The target was an HPt domain-containing protein from Polaribacter.

Target sequence: MEIEQILTSNVVDLTSIKSFFANDKDMLIQLIGVYLSDTLPRLETLKKSLVTVNYEDVRGICHFLKSSFGLMGVSCLDEVANLELLAKEEESEIIIKEKLNYILPICKESITEYQGILNKLEAL

Starting nanobody, numbered sequentially along the chain: QLQLVESGGGLVQAGGSLRLSCTASGSFFNAGWFRQGPGKEREFVAYILLGSGKEYYADSVKGRFTISRDNAKNTLYLQMNSLKSEDTAVYYCAAIDEENPYNPVWGKGTRVTVSS

Backbone model:
Amino acid sequence: MEIEQILTSNVVDLTSIKSFFANDKDMLIQLIGVYLSDTLPRLETLKKSLVTVNYEDVRGICHFLKSSFGLMGVSCLDEVANLELLAKEEESEIIIKEKLNYILPICKESITEYQGILNKLEAL
Amino acid sequence: QLQLVESGGGLVQAGGSLRLSCTASGSFFNAGWFRQGPGKEREFVAYILLGSGKEYYADSVKGRFTISRDNAKNTLYLQMNSLKSEDTAVYYCAAIDEENPYNPVWGKGTRVTVSS
Repeated sequence: MEIEQILTSNVVDLTSIKSFFANDKDMLIQLIGVYLSDTLPRLETLKKSLVTVNYEDVRGICHFLKSSFGLMGVSCLDEVANLELLAKEEESEIIIKEKLNYILPICKESITEYQGILNKLEAL
Repeated sequence: QLQLVESGGGLVQAGGSLRLSCTASGSFFNAGWFRQGPGKEREFVAYILLGSGKEYYADSVKGRFTISRDNAKNTLYLQMNSLKSEDTAVYYCAAIDEENPYNPVWGKGTRVTVSS
């Protein structure tokens, strides 16, 4: 299976990754691995704010996710950017939790998708 | 539409140094340097993640090249030390536009020639 065939998805937009790294399997593996290792613990921290909002956690993690989601093609980038602002302004917990409930499933889906892509790349 | 302009390329003897600059017309998320040598496909050189500041390098340039960014100037740098003839290439800056994050943007390139 060729790298080009592996870099296909209905879940994430692989345009930037293909444009930048299509010819570098080792870099793709490293980049995707770092995405997974950096994102998973942050999603667990965000989930805690569904119980009681920690505004600094939400703000800081959203700030981090914005840059990651641009490269990785995760579809909720605009919503993450908005949530960062809402958290910075300490908006009501109801509003913060509503946005988290929208964002978290999309983030989790991207994790599953990239784990699948990584597994295929590592089998080359 | 984000525009990227590379500068700092030129002719240098092996063992020498150059610093490349990439000036962006607006804000960008992630950015990096890529190069295309004669008769070769374009390849990754160095990349920096905005949020974490984490830096990535191709094995062929590790320890010799350093990527950096000046956010106030919207400028990305590549410091190239201990240059080798195989570093001869057109060097391209590429970035993710904050306004259009799913469409990568490329510069026109700056030529680096390393003479032996």

All structures and outcomes described here were computed predictions of the interface, and none was tested by experiment.

The first candidate carried Y102F in the binder's CDR3 and ranked better than the starting design. Tyr102 had rested against target Asp13 and Gly73 and hydrogen-bonded to the backbone of Val74. Phenylalanine kept the packing without that bond, suggesting that the ring was the useful part and that the hydroxyl did not repay the cost of shedding water. This candidate became the parent.

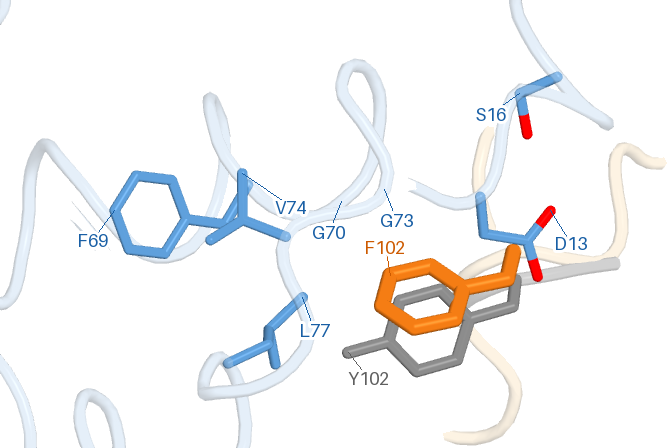
Y102F, with the old side chain in gray, the new one in orange, and target residues including Asp13, Gly73 and Val74 in blue. Dashes in these pictures mark polar contacts in a single prediction; the description keeps to bonds found in a majority of the models.

Y56S, on the strand following CDR2, left the ranking about the same. Tyr56 had lain across target Met27, Gln30, Leu31 and Val34, whereas serine touched Met27 and hydrogen-bonded to Gln30. Binder Leu50 newly reached target Leu31, Val34 and Tyr35, which may have compensated for the missing ring, while binder Phe29 lost target Leu77. The parent was retained.

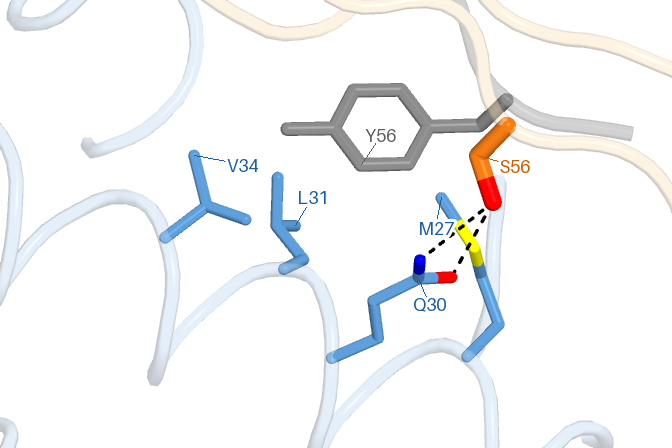
Y56S beside target Met27, Gln30, Leu31 and Val34.

The combination of F29D in CDR1, K54H in CDR2 and P104N in CDR3 was predicted to weaken binding greatly and was dropped. Asp29 hydrogen-bonded to target Ser67 but gave up Lys66 and Leu77, and His54 lacked the lysine's salt bridge to target Asp38. Pro104 had fitted against target Thr15, Ser16, Ser19 and Phe20, of which asparagine kept only Phe20. With losses at every site, no single substitution could be blamed.

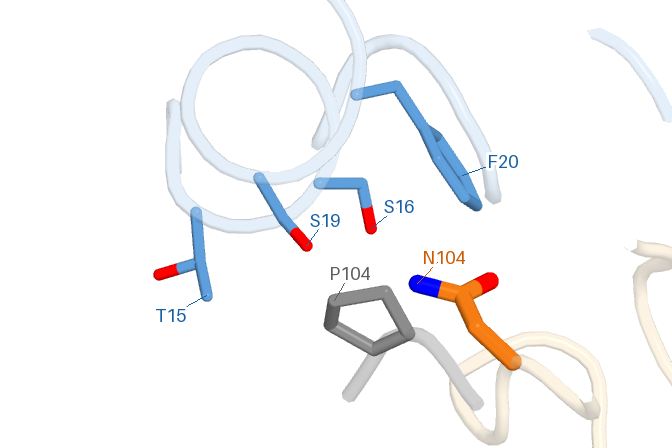
P104N with target Thr15, Ser16, Ser19 and Phe20.

With F29Y alone, the modelled interface was essentially as good as before. Tyrosine preserved the ring's contacts with target Lys66, Ser67 and Leu77. New hydrogen bonds reached target Ser67 from binder Asn30 and the backbones of Tyr29 and Leu50, but brought no evident advantage, and the parent stayed.

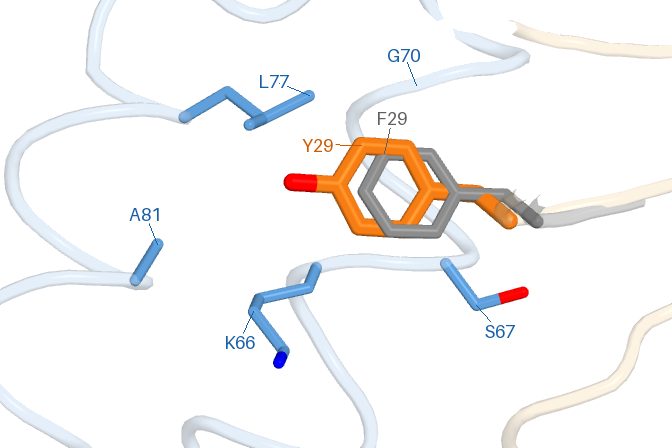
F29Y near target Lys66, Ser67 and Leu77.

A candidate combining N30W in CDR1, S52Y in CDR2 and P104S ranked worse and was set aside. Trp30 traded a hydrogen bond to the backbone of target Ser67 for contacts with Phe20, Phe21 and Leu71. Binder Tyr47, possibly displaced by it, shifted from target Phe20 and Leu71 to Met27 and Leu31. Tyr52 stayed against target Phe64, while Ser104 hydrogen-bonded to target Ser19 but lost Thr15 and Ser16. These effects could not be separated.

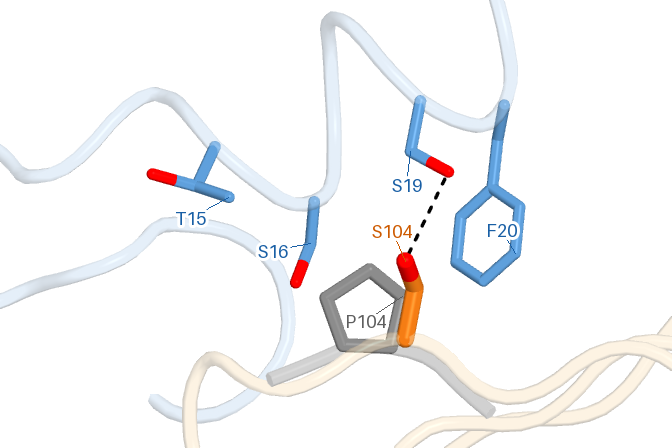
P104S facing target Thr15, Ser16, Ser19 and Phe20.

When F29Y was joined by I96V and P104L, both in CDR3, the modelled interface deteriorated severely, and the parent was kept. In the parent, Ile96 had touched target Phe20, Gly70 and Leu71, and Pro104 had sat against the target helix bearing Phe20. The candidate could not be placed reliably on the target, so there were no new contacts to explain the result.

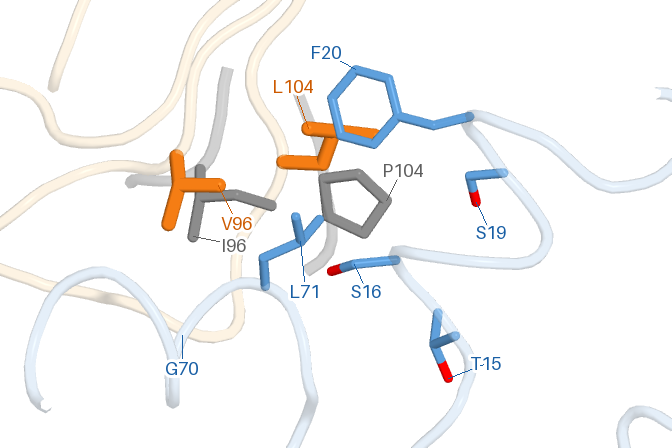
P104L and I96V among target Thr15, Ser16, Ser19, Phe20, Gly70 and Leu71.

F102I ranked far worse and was not adopted. Where phenylalanine had lain against target Asp13 and Gly73, isoleucine only grazed Asp13, Thr15 and Ser16. Binder Pro104 also lost target Thr15 and Ser16, and binder Phe29 lost target Leu77. Hydrophobicity alone was apparently insufficient: a flat ring may have both fitted this surface and helped position the surrounding loop.

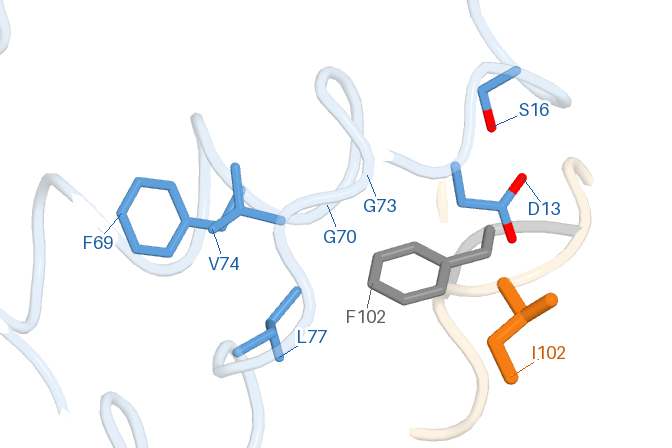
F102I with target residues including Asp13, Ser16 and Gly73.

Y56D was predicted to weaken binding sharply and was discarded. No dependable model of the complex emerged. The parent's tyrosine had covered the largely nonpolar patch formed by target Met27, Gln30, Leu31 and Val34. Because serine had been tolerated, the likelier cause was the cost of burying a negative charge there, rather than loss of the ring.

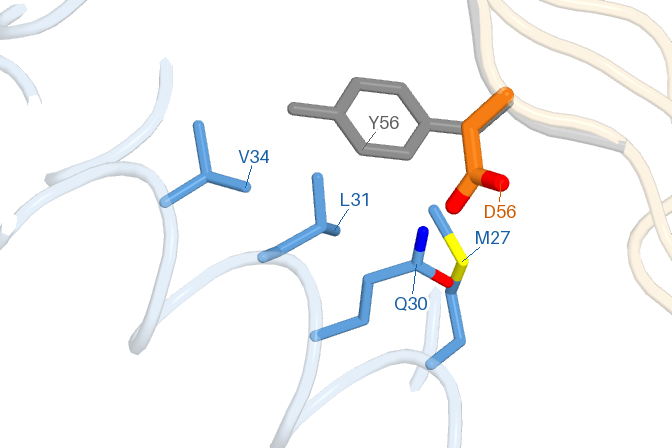
Y56D, laid onto the parent's pose, with target Met27, Gln30, Leu31 and Val34.

S52A made no appreciable difference to the ranking. Alanine touched target Phe64 as serine had, and no other contacts changed, so the hydroxyl appeared dispensable beside this aromatic ring. The parent remained in place.

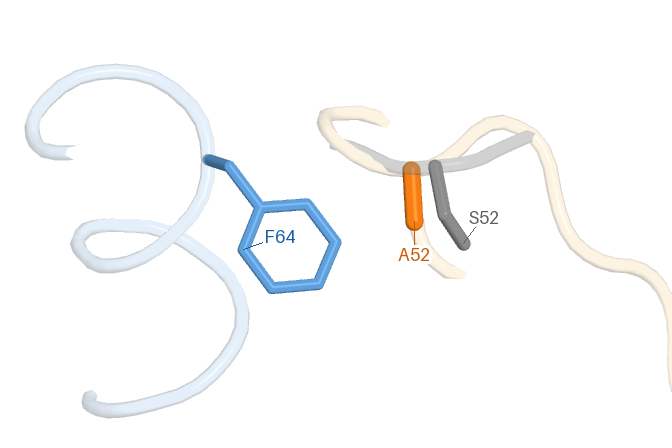
S52A next to target Phe64.

The modelled interface deteriorated with F102R, which was not kept. Arginine left the ring's site at target Asp13 and Gly73 and made only glancing contact with Ser75 and Asp78, while binder Phe29 again lost target Leu77. Despite the acidic residues nearby, no salt bridge formed to offset the lost aromatic packing.

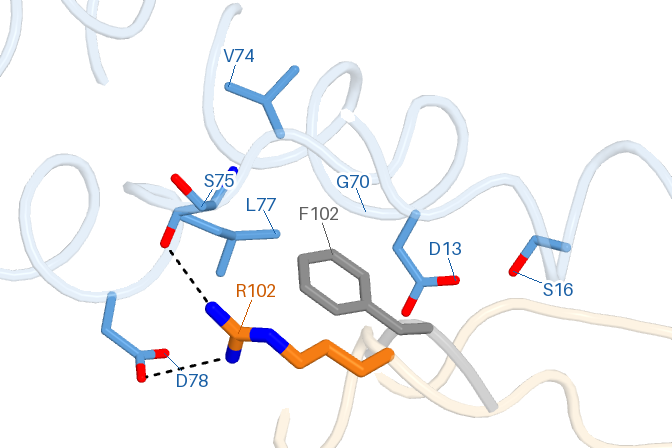
F102R amid target residues including Asp13, Ser75, Leu77 and Asp78.

P101M, at the adjacent CDR3 position, ranked worse. Methionine kept the proline's contact with target Leu77 and added Asp78, and binder Ile96 and Phe102 gained interactions with target Ser16. The contacts therefore did not explain the decline, although replacing a rigid proline may have loosened the loop. Pro101 was retained.

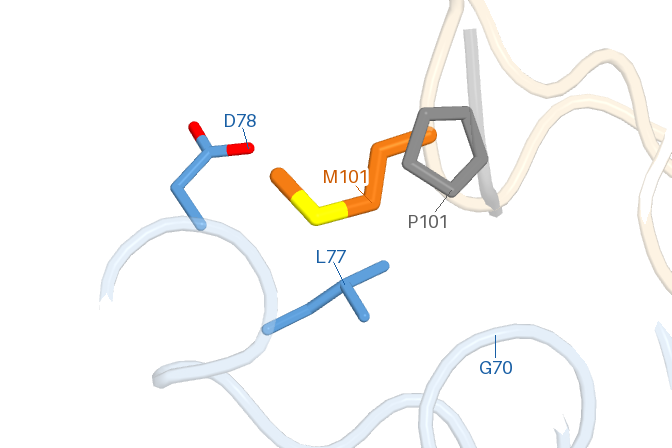
P101M with target Gly70, Leu77 and Asp78.

Together, L49V, S52I and Y56F, in and just after CDR2, ranked level with the parent and were not carried forward. Binder residue 49 remained at the fringe of the interface, Ile52 still met target Phe64, and Phe56 covered the same target residues as tyrosine had. A backbone hydrogen bond to target Ser67 passed from binder Gly51 to Leu50. This region seemed to accept some variety in nonpolar side chains.

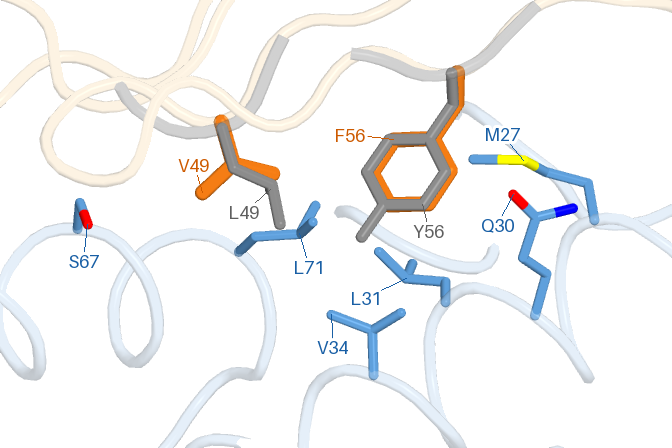
Y56F and L49V with target Met27, Gln30, Leu31, Val34, Ser67 and Leu71.

Combining F29Y, S52A and I96V was predicted to strengthen binding. Tyr29 kept the ring's contacts and added a backbone hydrogen bond to target Ser67, and Ala52 stayed on target Phe64. The shorter Val96 retained target Phe20 and Gly70 but released Leu71, which binder Leu49 now engaged. F29Y and S52A had each been neutral alone, but I96V was not tested singly, so the gain belonged to the combination. All three passed into the new parent.

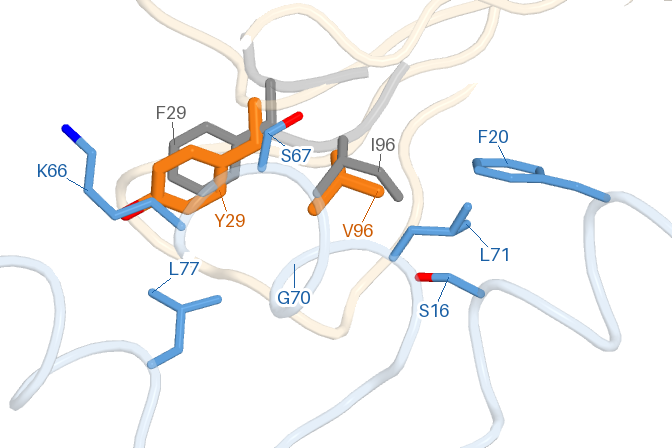
F29Y and I96V with target residues including Phe20, Lys66, Ser67, Gly70, Leu71 and Leu77.

Y47E, on the strand leading into CDR2, ranked far below this parent and was rejected. Tyr47 had nestled against target Phe20, Phe21 and Leu71, whereas the glutamate candidate had no trustworthy bound arrangement. Exchanging a broad aromatic surface for a carboxylate probably both removed packing and forced a charge against this hydrophobic cluster.

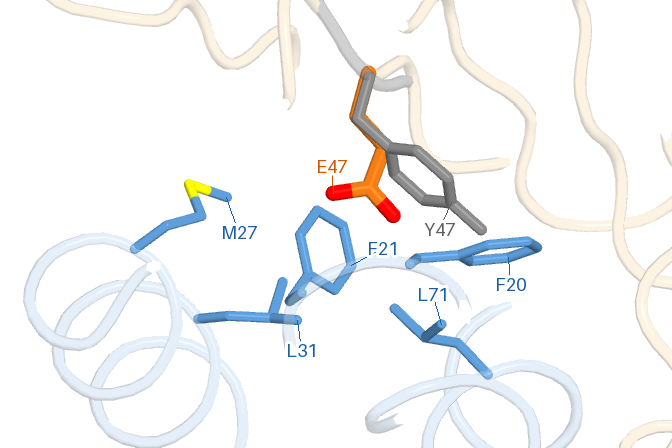
Y47E, superimposed on the parent's pose, with target residues including Phe20, Phe21 and Leu71.

With P104A, the modelled interface deteriorated greatly, so proline stayed. Alanine held on to target Phe20 but lost Thr15, Ser16 and Ser19, and a new backbone hydrogen bond from binder Phe102 to target Ser16 did not compensate. The proline ring presumably supplied both a close fit to the helix and a constrained backbone. This agreed with the declines of the earlier combinations containing Asn, Ser or Leu here.

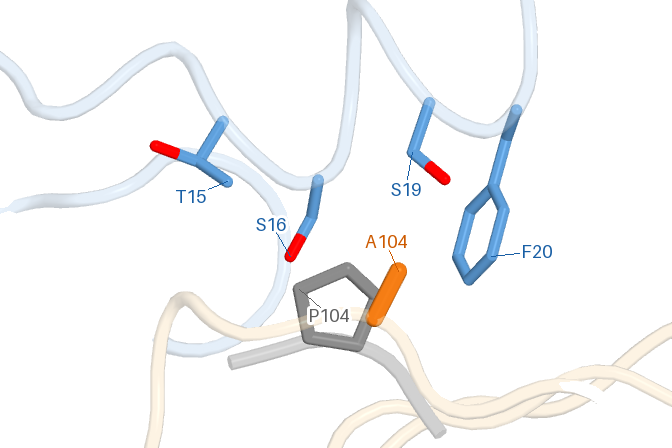
P104A opposite target Thr15, Ser16, Ser19 and Phe20.

N30H was predicted to weaken binding and was not taken up. Histidine preserved the asparagine's hydrogen bond to the backbone of target Ser67 and added packing against Ser67 and Leu71, but binder Tyr56 lost target Leu31. The larger side chain may have disturbed the fit of the surrounding interface.

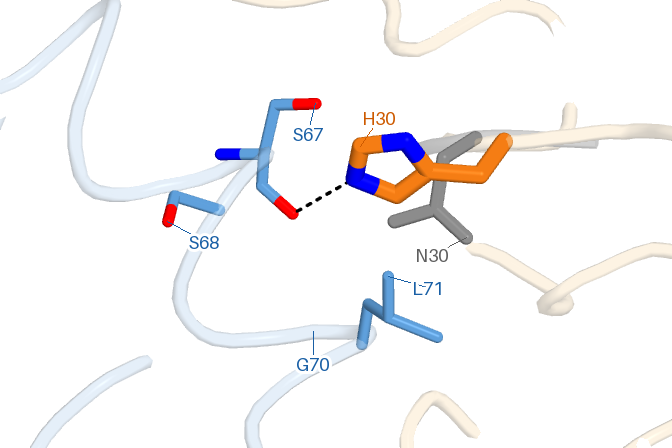
N30H near target Ser67, Ser68, Gly70 and Leu71.

The V96Y candidate ranked far worse, leaving the parent unchanged. Valine had fitted against target Phe20 and Gly70, and with tyrosine the binder's placement became uncertain. A site that had accommodated isoleucine and valine was probably too confined for an aromatic ring.

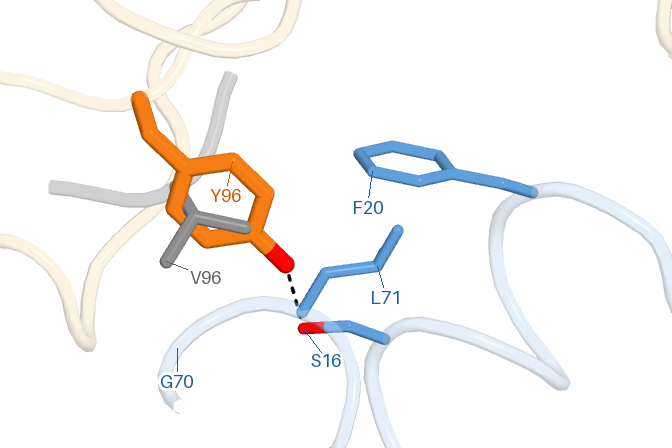
V96Y with target Ser16, Phe20, Gly70 and Leu71.

With N30S, the modelled interface improved greatly. Serine gave up the hydrogen bond to the backbone of target Ser67 and only brushed Ser67 and Leu71. Binder Leu49 gained contact with target Ser67, while binder Pro104 lost target Ser19. These changes did not fully account for so large a gain, but relief of crowding would fit the poorer results with histidine and the tryptophan-containing combination. This candidate became the parent.

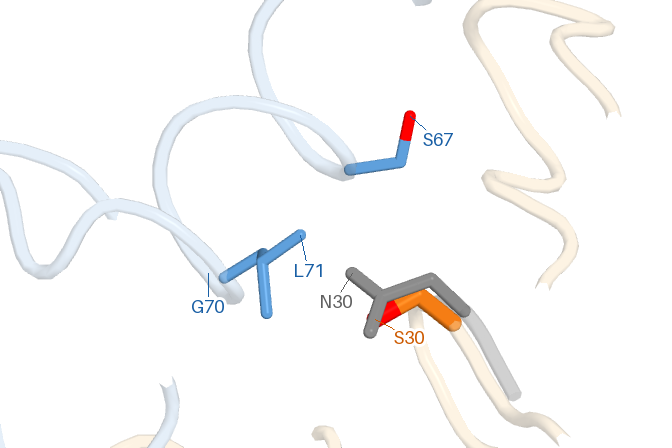
N30S beside target Ser67, Gly70 and Leu71.

L50V, in CDR2, left predicted binding about the same and was not incorporated. Leucine and valine each scarcely reached target Ser67, so shortening the side chain probably had little to alter.

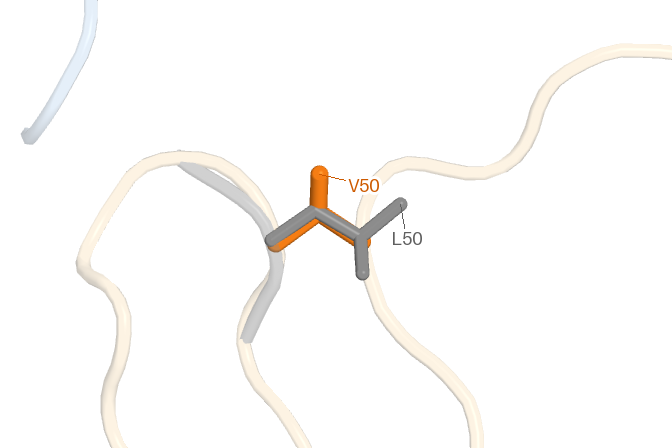
L50V, with no target residue close enough to be drawn.

The best design overall was the N30S candidate, which carried F29Y, N30S, S52A, I96V and Y102F. It ranked far better than the starting nanobody, and its interface was predicted with confidence.

Final sequence: QLQLVESGGGLVQAGGSLRLSCTASGSFYSAGWFRQGPGKEREFVAYILLGAGKEYYADSVKGRFTISRDNAKNTLYLQMNSLKSEDTAVYYCAAVDEENPFNPVWGKGTRVTVSS

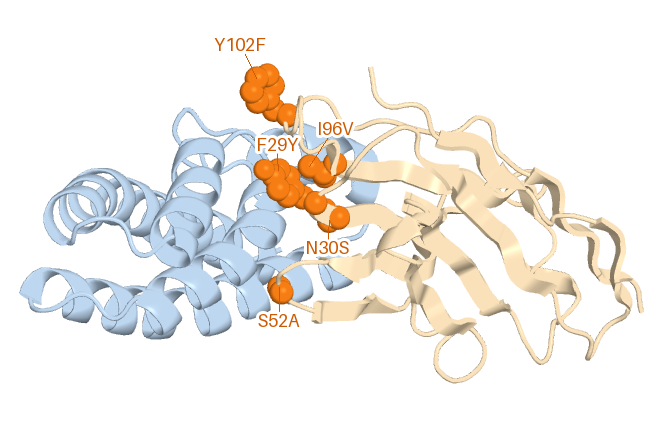
The final complex, with the target in pale blue, the binder in pale orange and the side chains that differ from the start as orange spheres.

Overall, the predictions favored a binder that covered the target's exposed hydrophobic helix faces without crowding them. Binder Phe34, Phe44, Tyr47, Ala94, Pro104 and Trp106 surrounded target Phe20 and Phe21, while binder Tyr47, Leu49 and Val96 met target Leu71. Binder Tyr29 and Pro101 covered target Leu77, and binder Tyr56 lay over target Met27, Leu31 and Val34. Polar contacts supplemented this packing: the backbones of binder Gly51 and Ala52 hydrogen-bonded to target Ser67, binder Trp106 did so to target Ser19, and binder Lys54 formed a salt bridge with target Asp38.

On the binder, the favored side chains were aromatic at 29 and 47, phenylalanine at 102, proline at 101 and especially 104, compact and aliphatic at 96, and as small as serine at 30. Positions 50, 52 and 56 tolerated some uncharged alternatives. The predictions disfavored negative charge against the hydrophobic patches at 47 and 56, bulk at 30 or 96, and loss of the CDR3 prolines or the ring at 102. Extra hydrogen bonds and contacts did not by themselves raise a design's rank, and close shape fit appeared to matter more.